Scientist: The target is a YHS domain-containing protein from the PVC group: MKKRLLIGMMMIAATAVFAEPQTTCPVMKGNKVNPKLYVDADGYRIYVCCGGCKKTIKADPKKYIEQMKAEGVELEKAPETKGDNTSAEKE
The starting antibody Fv is: VH: DVKLQESGGGLVQPGGSLKLSCAASGFTFSSYPMSWVRQTPEKRLEWVAYISHGGSVTYYPDTVKGRFTISRDNAKNTLYLQMNSLKEDTAMYYCAREIETPQGLYVMDVWGAGTTVTVSS VL: DIQMTQSPSSLSASLGGKVTITCKASQDLMRLVAWYQHKPGKGPRLLIHYASTLQPGIPSRFSGSGSGRDYSFSISNLEPEDIATYYCLQYFNDPTFGGGTKLEIK

The two are predicted to dock like this:
């Protein structure tokens, strides 16, 4: 979708591995995500198919983030929750 | 044998506080999420708290949110429920171990025998 | 909250017989239903999860079925130790239980 070809120039790239948007639940694999159900963890928004799946993600978010990246999912970044000009906080 | 044993129940006045304990044995306590469930005098079962294996994630239903606090001490193999501002909370309180099913969801598999909390003036 | 309407509230059956208990949910649960046995003085015992999967050590005379909003639980070849109250549980979201079914054997 995001690739453009310039007129007069055709780039024949090897099929680049590109990340795909999340469409299925990483907990109950094969089930479509509900866009209203998600967990924000480690800077990412992780969509799920049921409320119970949130417990599973929150117990080990890094596991699921790594799993989805390995599967070629382009993870959505979590939105920033600040409304003020606050200095960056170190953890 | 996997065993859970609740303690700390008793009679308490409305508005009072009580802390329940659940002693775990026969399994690696720190590897499992835990829950508290109560049975009301009407024999209805109500889930009241969940805590992740490491203690960092907790959930509560609205009926107890802000009044109850679940916690755990993994070094002592003990689960706790701090109950404050008690009101319609008379029940038998059970602790339960959560296990991950093949679908990736948690379900309560082993429960204790319970401890009774009575809120009465 | 997801409502679980369990029926019947009580029932009586003969030894060796079969009983069926139902739970109807207020929404699709994707088979995330468990069944518990509860006897006085003990904690509930997990029998079935994922609508139909028996826990290890549970006799095969216990069974479960269903999908969507409609779930059933059956005990065949009833034995005296089956006297108990039975509860369904949904774990699709924050857990909620059915109202229970008290089983008596006459």
């Amino acid at each position: 979708m995001k690739k453009r070809l310039l007129i007069g120039m055709m780039m024949i790239a090897a099929t680049a591995v590109f990340a795909e948007p999340q469409t299925t639940c990483p907990v109950m694999k094969g089930n479509k995500v509900n866009p209203k159900l998600y967990v924000d963890a480690d800077g990412y928004r992780i969509y799920v198919c049921c409320g119970g799946c949130k417990k599973t993600i929150k117990a080990d978010p890094k596991k699921y983030i790594e799993q989805m990246k390995a599967e070629g999912v382009e993870l959505e970044k979590a939105p920033e929750t600040k409304g003020d000009n606050t200095s960056a906080e170190k953890e | 044998d996997v065993k859970l044993q609740e303690s700390g129940g008793g009679l308490v006045q409305p508005g009072g506080s009580l802390k329940l304990s659940c002693a775990a044995s026969g399994f690696t306590f720190s590897s499992y999420p835990m829950s508290w469930v109560r049975q009301t005098p009407e024999k209805r079962l109500e889930w009241v708290a969940y805590i992740s294996h490491g203690g960092s994630v907790t959930y509560y239903p609205d009926t107890v949110k802000g009044r109850f606090t679940i916690s755990r001490d993994n070094a002592k193999n003990t689960l706790y429920l701090q109950m404050n501002s008690l009101k319609e909370d008379t029940a038998m309180y059970y602790c339960a171990r959560e296990i991950e099913t093949p679908q990736g969801l948690y379900v309560m598999d082993v429960w204790g025998a319970g401890t009774t909390v009575t809120v009465s003036s | 909250d997801i409502q679980m309407t369990q029926s019947p509230s009580s029932l009586s059956a003969s030894l060796g017989g079969k009983v069926t208990i139902t739970c109807k949910a207020s929404q699709d649960l994707m088979r995330l239903v468990a069944w518990y046995q509860h006897k006085p003085g003990k904690g509930p015992r997990l029998l079935i999860h994922y609508a139909s999967t028996l826990q290890p050590g549970i006799p095969s005379r216990f069974s479960g079925s269903g999908s969507g909003r409609d779930y059933s639980f059956s005990i065949s070849n009833l034995e005296p130790e089956d006297i108990a109250t039975y509860y369904c549980l949904q774990y699709f979201n924050d857990p909620t239980f059915g109202g229970g079914t008290k089983l008596e054997i006459k």

Colleague: All structures and outcomes here are computed, not measured experimentally.

Scientist: Numbering each chain sequentially, can I order heavy-chain Y106F + light-chain D94W without worrying about losing binding?

Colleague: No, predicted binding drops sharply. The original residues only graze target T56 and K55, respectively, yet the candidate has no reliable pose. Neither substitution can be blamed individually.

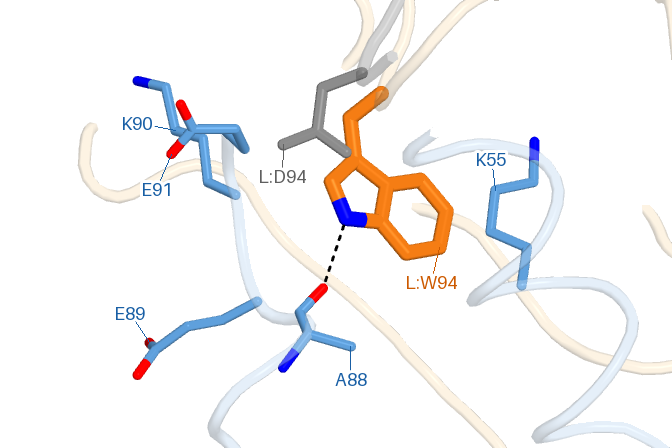
Light-chain D94W with target K55 and A88 through E91, showing the old side chain gray, the new orange and target residues blue. Dashes in these pictures mark polar contacts in a single prediction; only those that persist from model to model count as bonds in the text.

Scientist: Does heavy-chain E100N+Y106N bind more tightly than the incumbent?

Colleague: No, modelled binding is far weaker. Both original residues brush target T56, and heavy-chain E100 also brushes target Y64. With two asparagines, the antibody cannot be placed confidently.

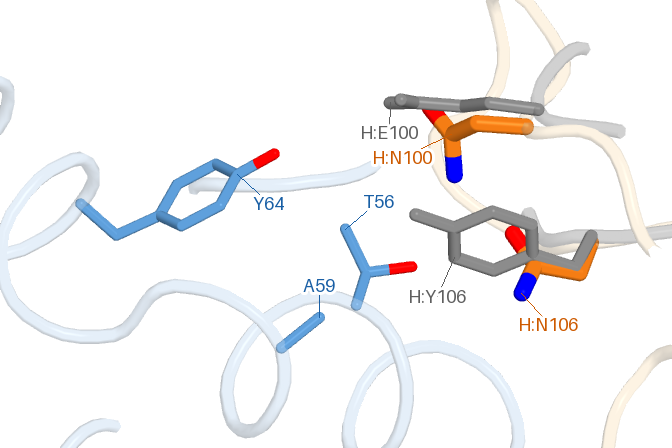
Heavy-chain E100N+Y106N overlaid on the earlier pose, with target T56, A59 and Y64.

Scientist: Does light-chain F92D+N93P weaken or strengthen the association?

Colleague: It is predicted to weaken it greatly, leaving no dependable pose. Light-chain F92 rests against target C50 and hydrogen-bonds, backbone to backbone, with target G51 and G52, which light-chain N93 skims. Charge or proline's rigidity may disrupt this arrangement.

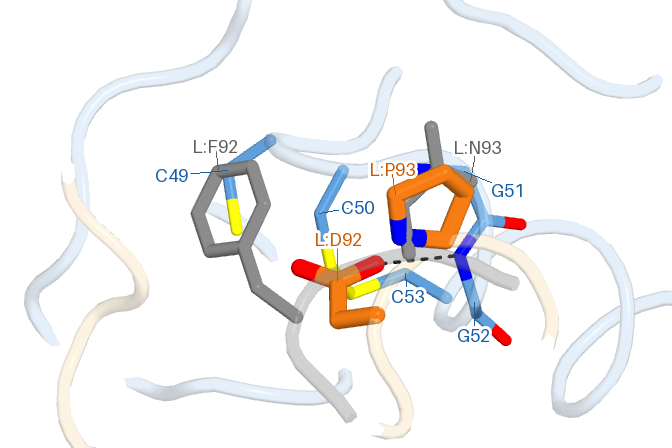
Light-chain F92D+N93P with target C49 through C53.

Scientist: Can I order heavy-chain Y106A and keep binding?

Colleague: No, binding likely falls steeply, and the pose becomes uncertain. The tyrosine's faint contact with target T56 doesn't explain that; perhaps its ring supports the CDR-H3 loop.

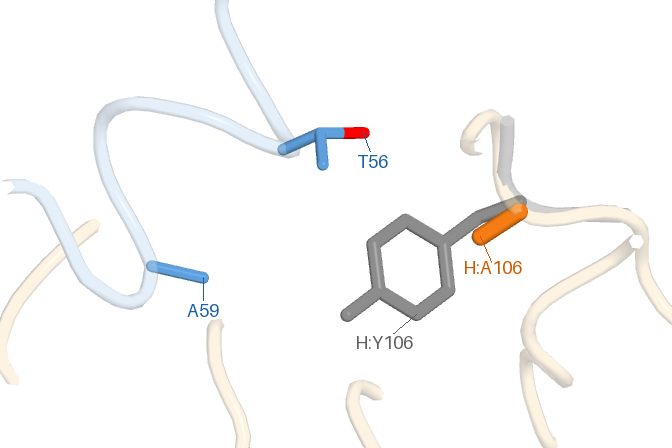
Heavy-chain Y106A overlaid on the earlier pose, with target T56 and A59.

Scientist: Does heavy-chain Y50D bind more tightly?

Colleague: Yes, predicted binding tightens, making this the incumbent. The CDR-H2 tyrosine lies against target K55, whereas aspartate forms a salt bridge with it. That charge pairing apparently outweighs losing heavy-chain Y59's hydrogen bond to target K58 and light-chain M30's contact with target M28.

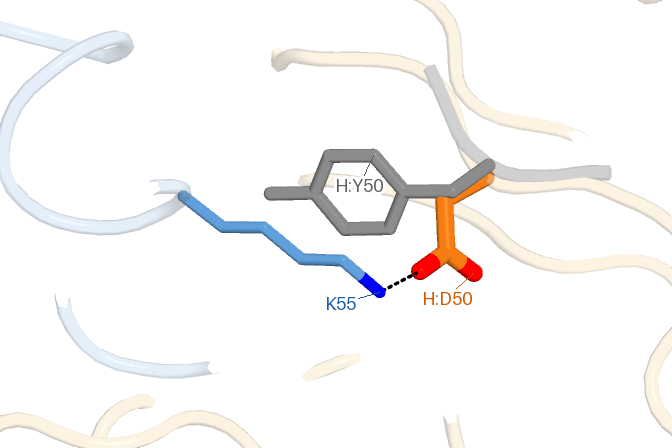
Heavy-chain Y50D with target K55.

Scientist: Does light-chain L32F+F92V weaken or strengthen binding?

Colleague: It greatly weakens computed binding. The pose shifts and both positions disengage, giving up packing against target M28 and C50 and the backbone bonds to G51 and G52. Light-chain M30 also loses target C49.

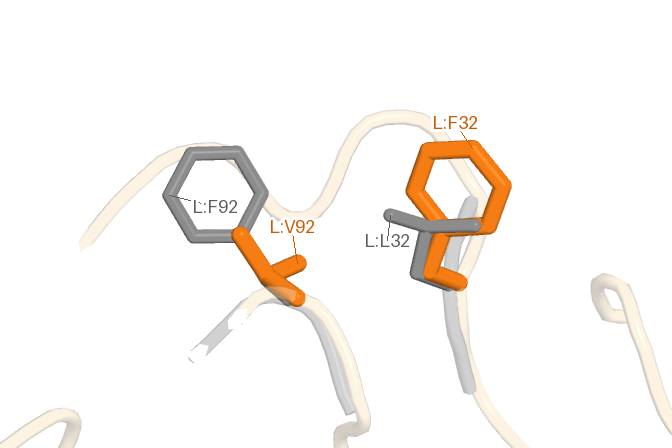
Light-chain L32F+F92V, with the old binder overlaid on the candidate's pose.

Scientist: Can I order heavy-chain S56F+V57F without sacrificing binding?

Colleague: No, binding likely drops. In CDR-H2, position 56 still makes no lasting contact and position 57 still meets target K58, so the added bulk finds no new partner.

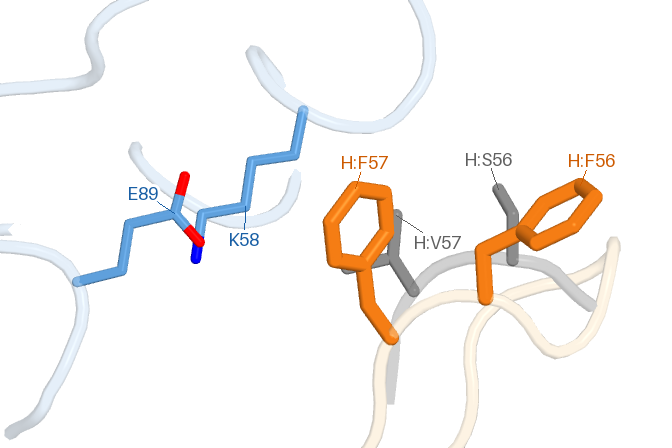
Heavy-chain S56F+V57F with target K58 and E89.

Scientist: Does heavy-chain T58Y+L105I bind more tightly than the incumbent?

Colleague: No, predicted binding is essentially unchanged, so the incumbent stays. The tyrosine trades a glancing contact with target E89 for packing against K90. The isoleucine keeps target M28, G52 and C53 but loses C50, while light-chain M30 regains target M28. Gains and losses may cancel.

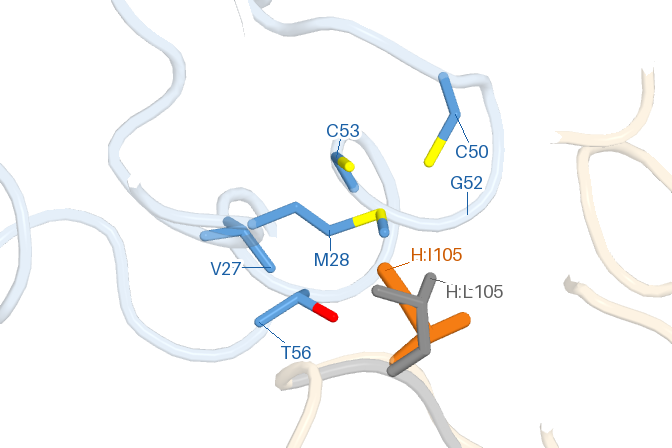
Heavy-chain L105I with target M28, C50, G52 and C53.

Scientist: Does heavy-chain Y59Q+V107I weaken or strengthen the association?

Colleague: It strengthens the modelled association, and both substitutions carry forward. Glutamine only grazes target K55 and K58, where tyrosine packs, and heavy-chain position 107 has no stable contact before or after. The contacts don't explain this gain.

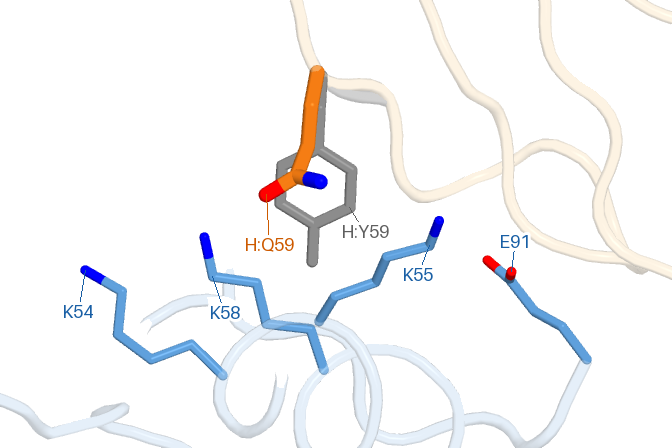
Heavy-chain Y59Q with target K54, K55, K58 and E91.

Scientist: Can I order heavy-chain P33Q + light-chain F92W without losing binding?

Colleague: Yes, binding is expected to improve, and this becomes the incumbent. Tryptophan keeps target C50 and the backbone bonds while reaching target L37. In CDR-H1, glutamine newly brushes target K55 and A59, and light-chain L32 gains target C50. The larger ring plausibly helps, though the substitutions aren't separated.

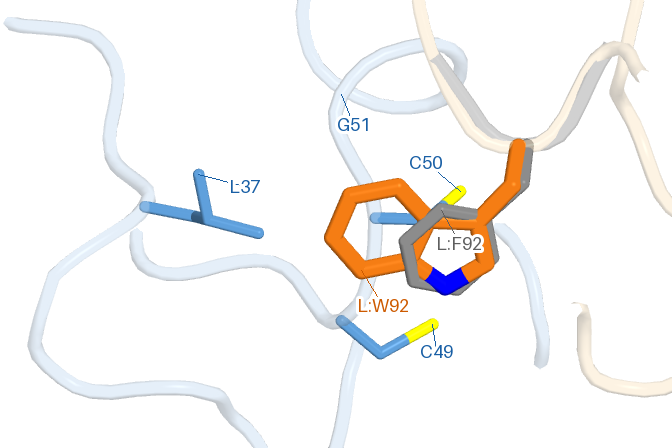
Light-chain F92W with target L37, C49, C50 and G51.

Scientist: Is heavy-chain Q103L+Y106N a tighter binder?

Colleague: No, predicted binding is weaker. Leucine retains glutamine's contact with target M28. However, heavy-chain Y106 packs against target T56 in the incumbent, and asparagine merely skims target K55. That lost packing may contribute.

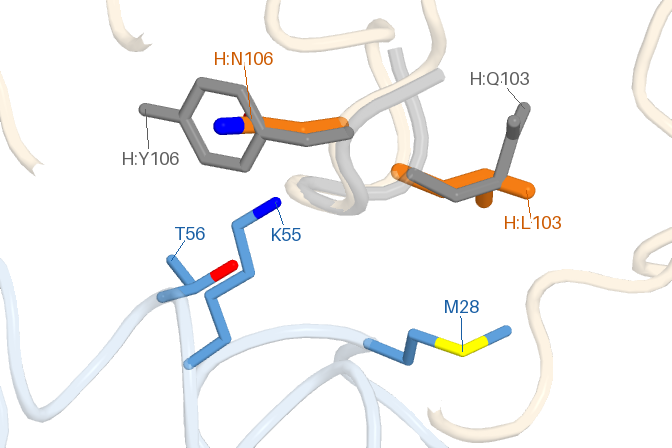
Heavy-chain Q103L+Y106N with target M28, K55 and T56.

Scientist: Does heavy-chain L105F weaken or strengthen binding?

Colleague: It severely weakens computed binding. Phenylalanine keeps target M28, C50, G52 and C53, but heavy-chain Q103 loses target M28, and light-chain M30 and L32 lose target C49 and C50, respectively. Although light-chain M30 gains target N31, the ring seems too bulky for its neighbours to stay seated.

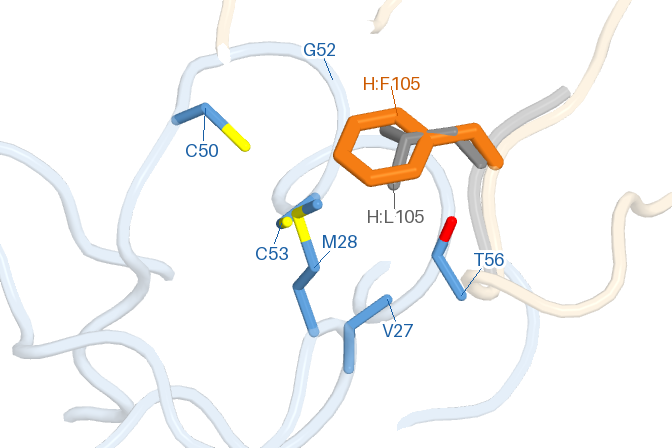
Heavy-chain L105F with target M28, C50, G52 and C53.

Scientist: Can I order heavy-chain Q103L + light-chain Y50V and preserve binding?

Colleague: No, binding likely declines. Leucine holds target M28, but the CDR-L2 valine loses tyrosine's slight touch there, and light-chain M30 trades target M28 for N31. Thinner coverage of the target methionine may be responsible.

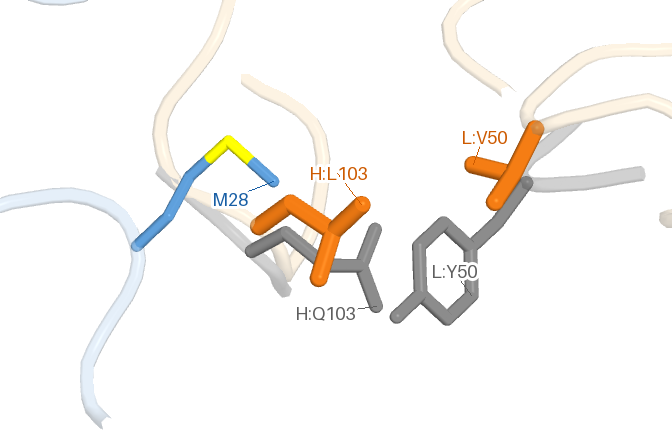
Heavy-chain Q103L + light-chain Y50V with target M28.

Scientist: Does light-chain L32F+N93S bind more tightly?

Colleague: No, modelled binding is much weaker. Phenylalanine keeps target M28 but loses C50, while serine grazes target G51 and G52 as asparagine does. Light-chain W92 gains target M28 and C49, but light-chain M30 loses both and heavy-chain Q103 loses target M28, suggesting crowding.

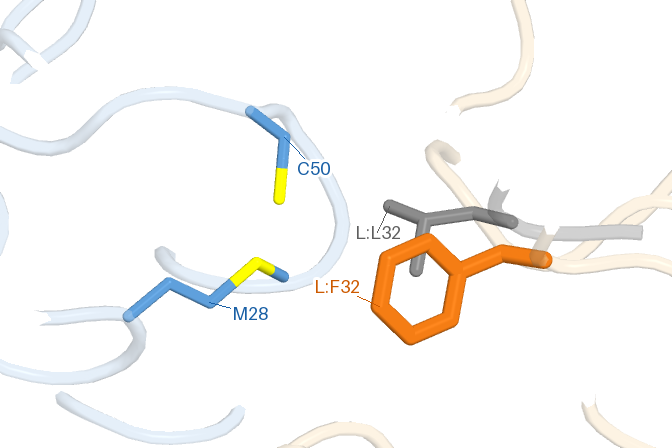
Light-chain L32F with target M28 and C50.

Scientist: Does heavy-chain L105Q + light-chain L32F weaken or strengthen the association?

Colleague: It is predicted to weaken it greatly. Both leucines cover target M28 and C50; glutamine retains only target G52, and phenylalanine only M28. Polarity probably suits this patch poorly, but every candidate containing light-chain L32F fares badly, so glutamine's share is unclear.

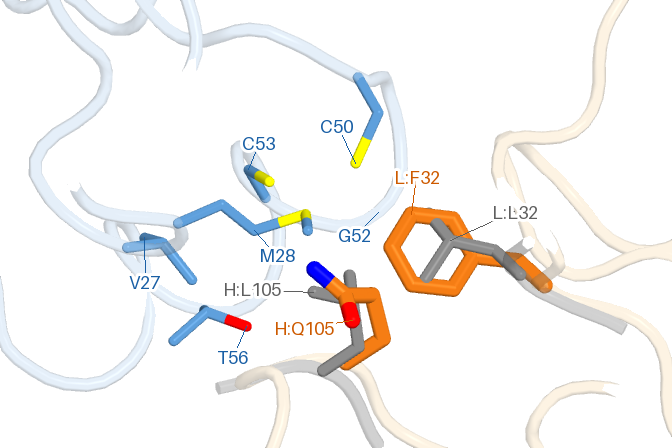
Heavy-chain L105Q + light-chain L32F with target M28, C50, G52 and C53.

Scientist: Can I order heavy-chain Q103E + light-chain W92F without worrying about binding?

Colleague: No, expected binding falls sharply. Phenylalanine keeps target C50 and the backbone bonds but loses target L37. Glutamate still meets target M28, placing charge against a nonpolar side chain. Either substitution could be costly.

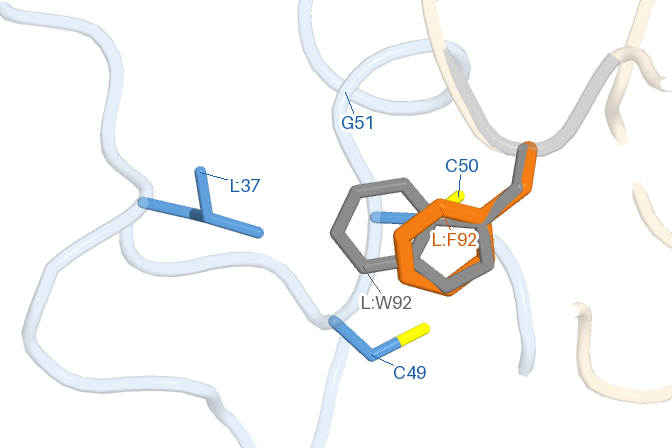
Light-chain W92F with target L37, C49, C50 and G51.

Scientist: Does heavy-chain E100V + light-chain M30K bind more tightly than the incumbent?

Colleague: No, predicted binding is weaker. Valine loses a faint contact with target Y64. The CDR-L1 lysine gives up target M28 and C49 and only brushes N31, perhaps because its charge prefers water. Elsewhere, packing is gained at target K55 and C49 but lost at M28, L37 and C50.

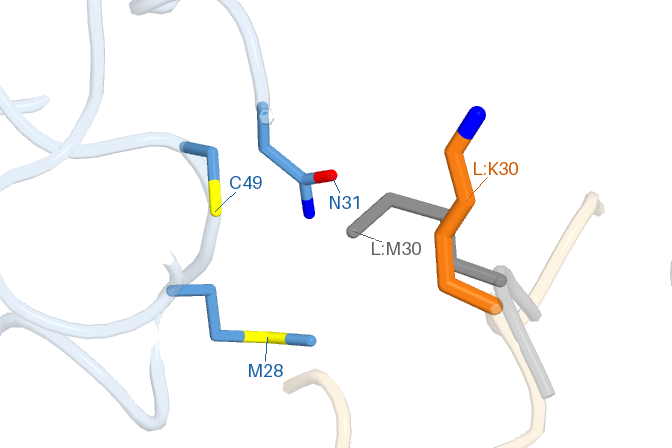
Light-chain M30K with target M28, N31 and C49.

Scientist: Which design is best overall?

Colleague: The one carrying heavy-chain P33Q+Y50D+Y59Q+V107I and light-chain F92W. It is predicted to bind far better than the starting design, with a confidently modelled interface. Its sequence is: VH: DVKLQESGGGLVQPGGSLKLSCAASGFTFSSYQMSWVRQTPEKRLEWVADISHGGSVTQYPDTVKGRFTISRDNAKNTLYLQMNSLKEDTAMYYCAREIETPQGLYIMDVWGAGTTVTVSS VL: DIQMTQSPSSLSASLGGKVTITCKASQDLMRLVAWYQHKPGKGPRLLIHYASTLQPGIPSRFSGSGSGRDYSFSISNLEPEDIATYYCLQYWNDPTFGGGTKLEIK

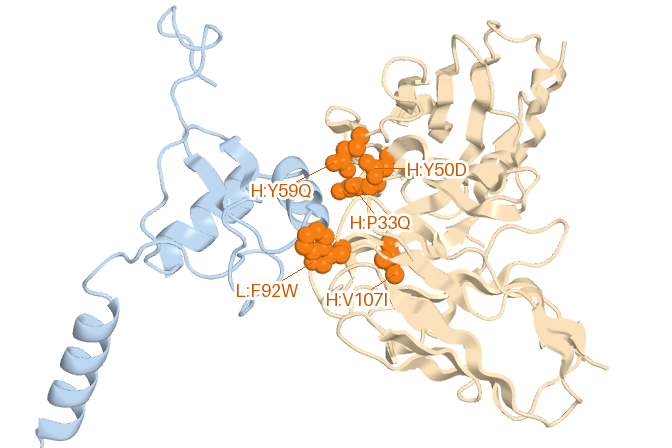
The whole final complex, with the target pale blue, the binder pale orange and side chains that differ from the start as orange spheres.

Scientist: What does this target want from a binder?

Colleague: The predictions favor closely fitted nonpolar side chains around target M28 and the cysteines C49, C50 and C53. That means leucine at heavy-chain 105, where isoleucine appears tolerated, and methionine and leucine at light-chain 30 and 32, with neutral heavy-chain Q103 alongside. Tryptophan at light-chain 92 extends the coverage to target L37 while its backbone bonds to target G51 and G52.

They also favor acidic partners for target K55, which forms salt bridges with heavy-chain D50 and E98. Heavy-chain V57 meets target K58, while the heavy-chain G104 backbone and Y106 side chain hold target T56.

The clearest things to avoid are phenylalanine at heavy-chain 105 and removing the tyrosine ring at heavy-chain 106. Paired substitutions also argue, less directly, against phenylalanine at light-chain 32, small residues at light-chain 92, lysine at light-chain 30 and replacing heavy-chain Q103.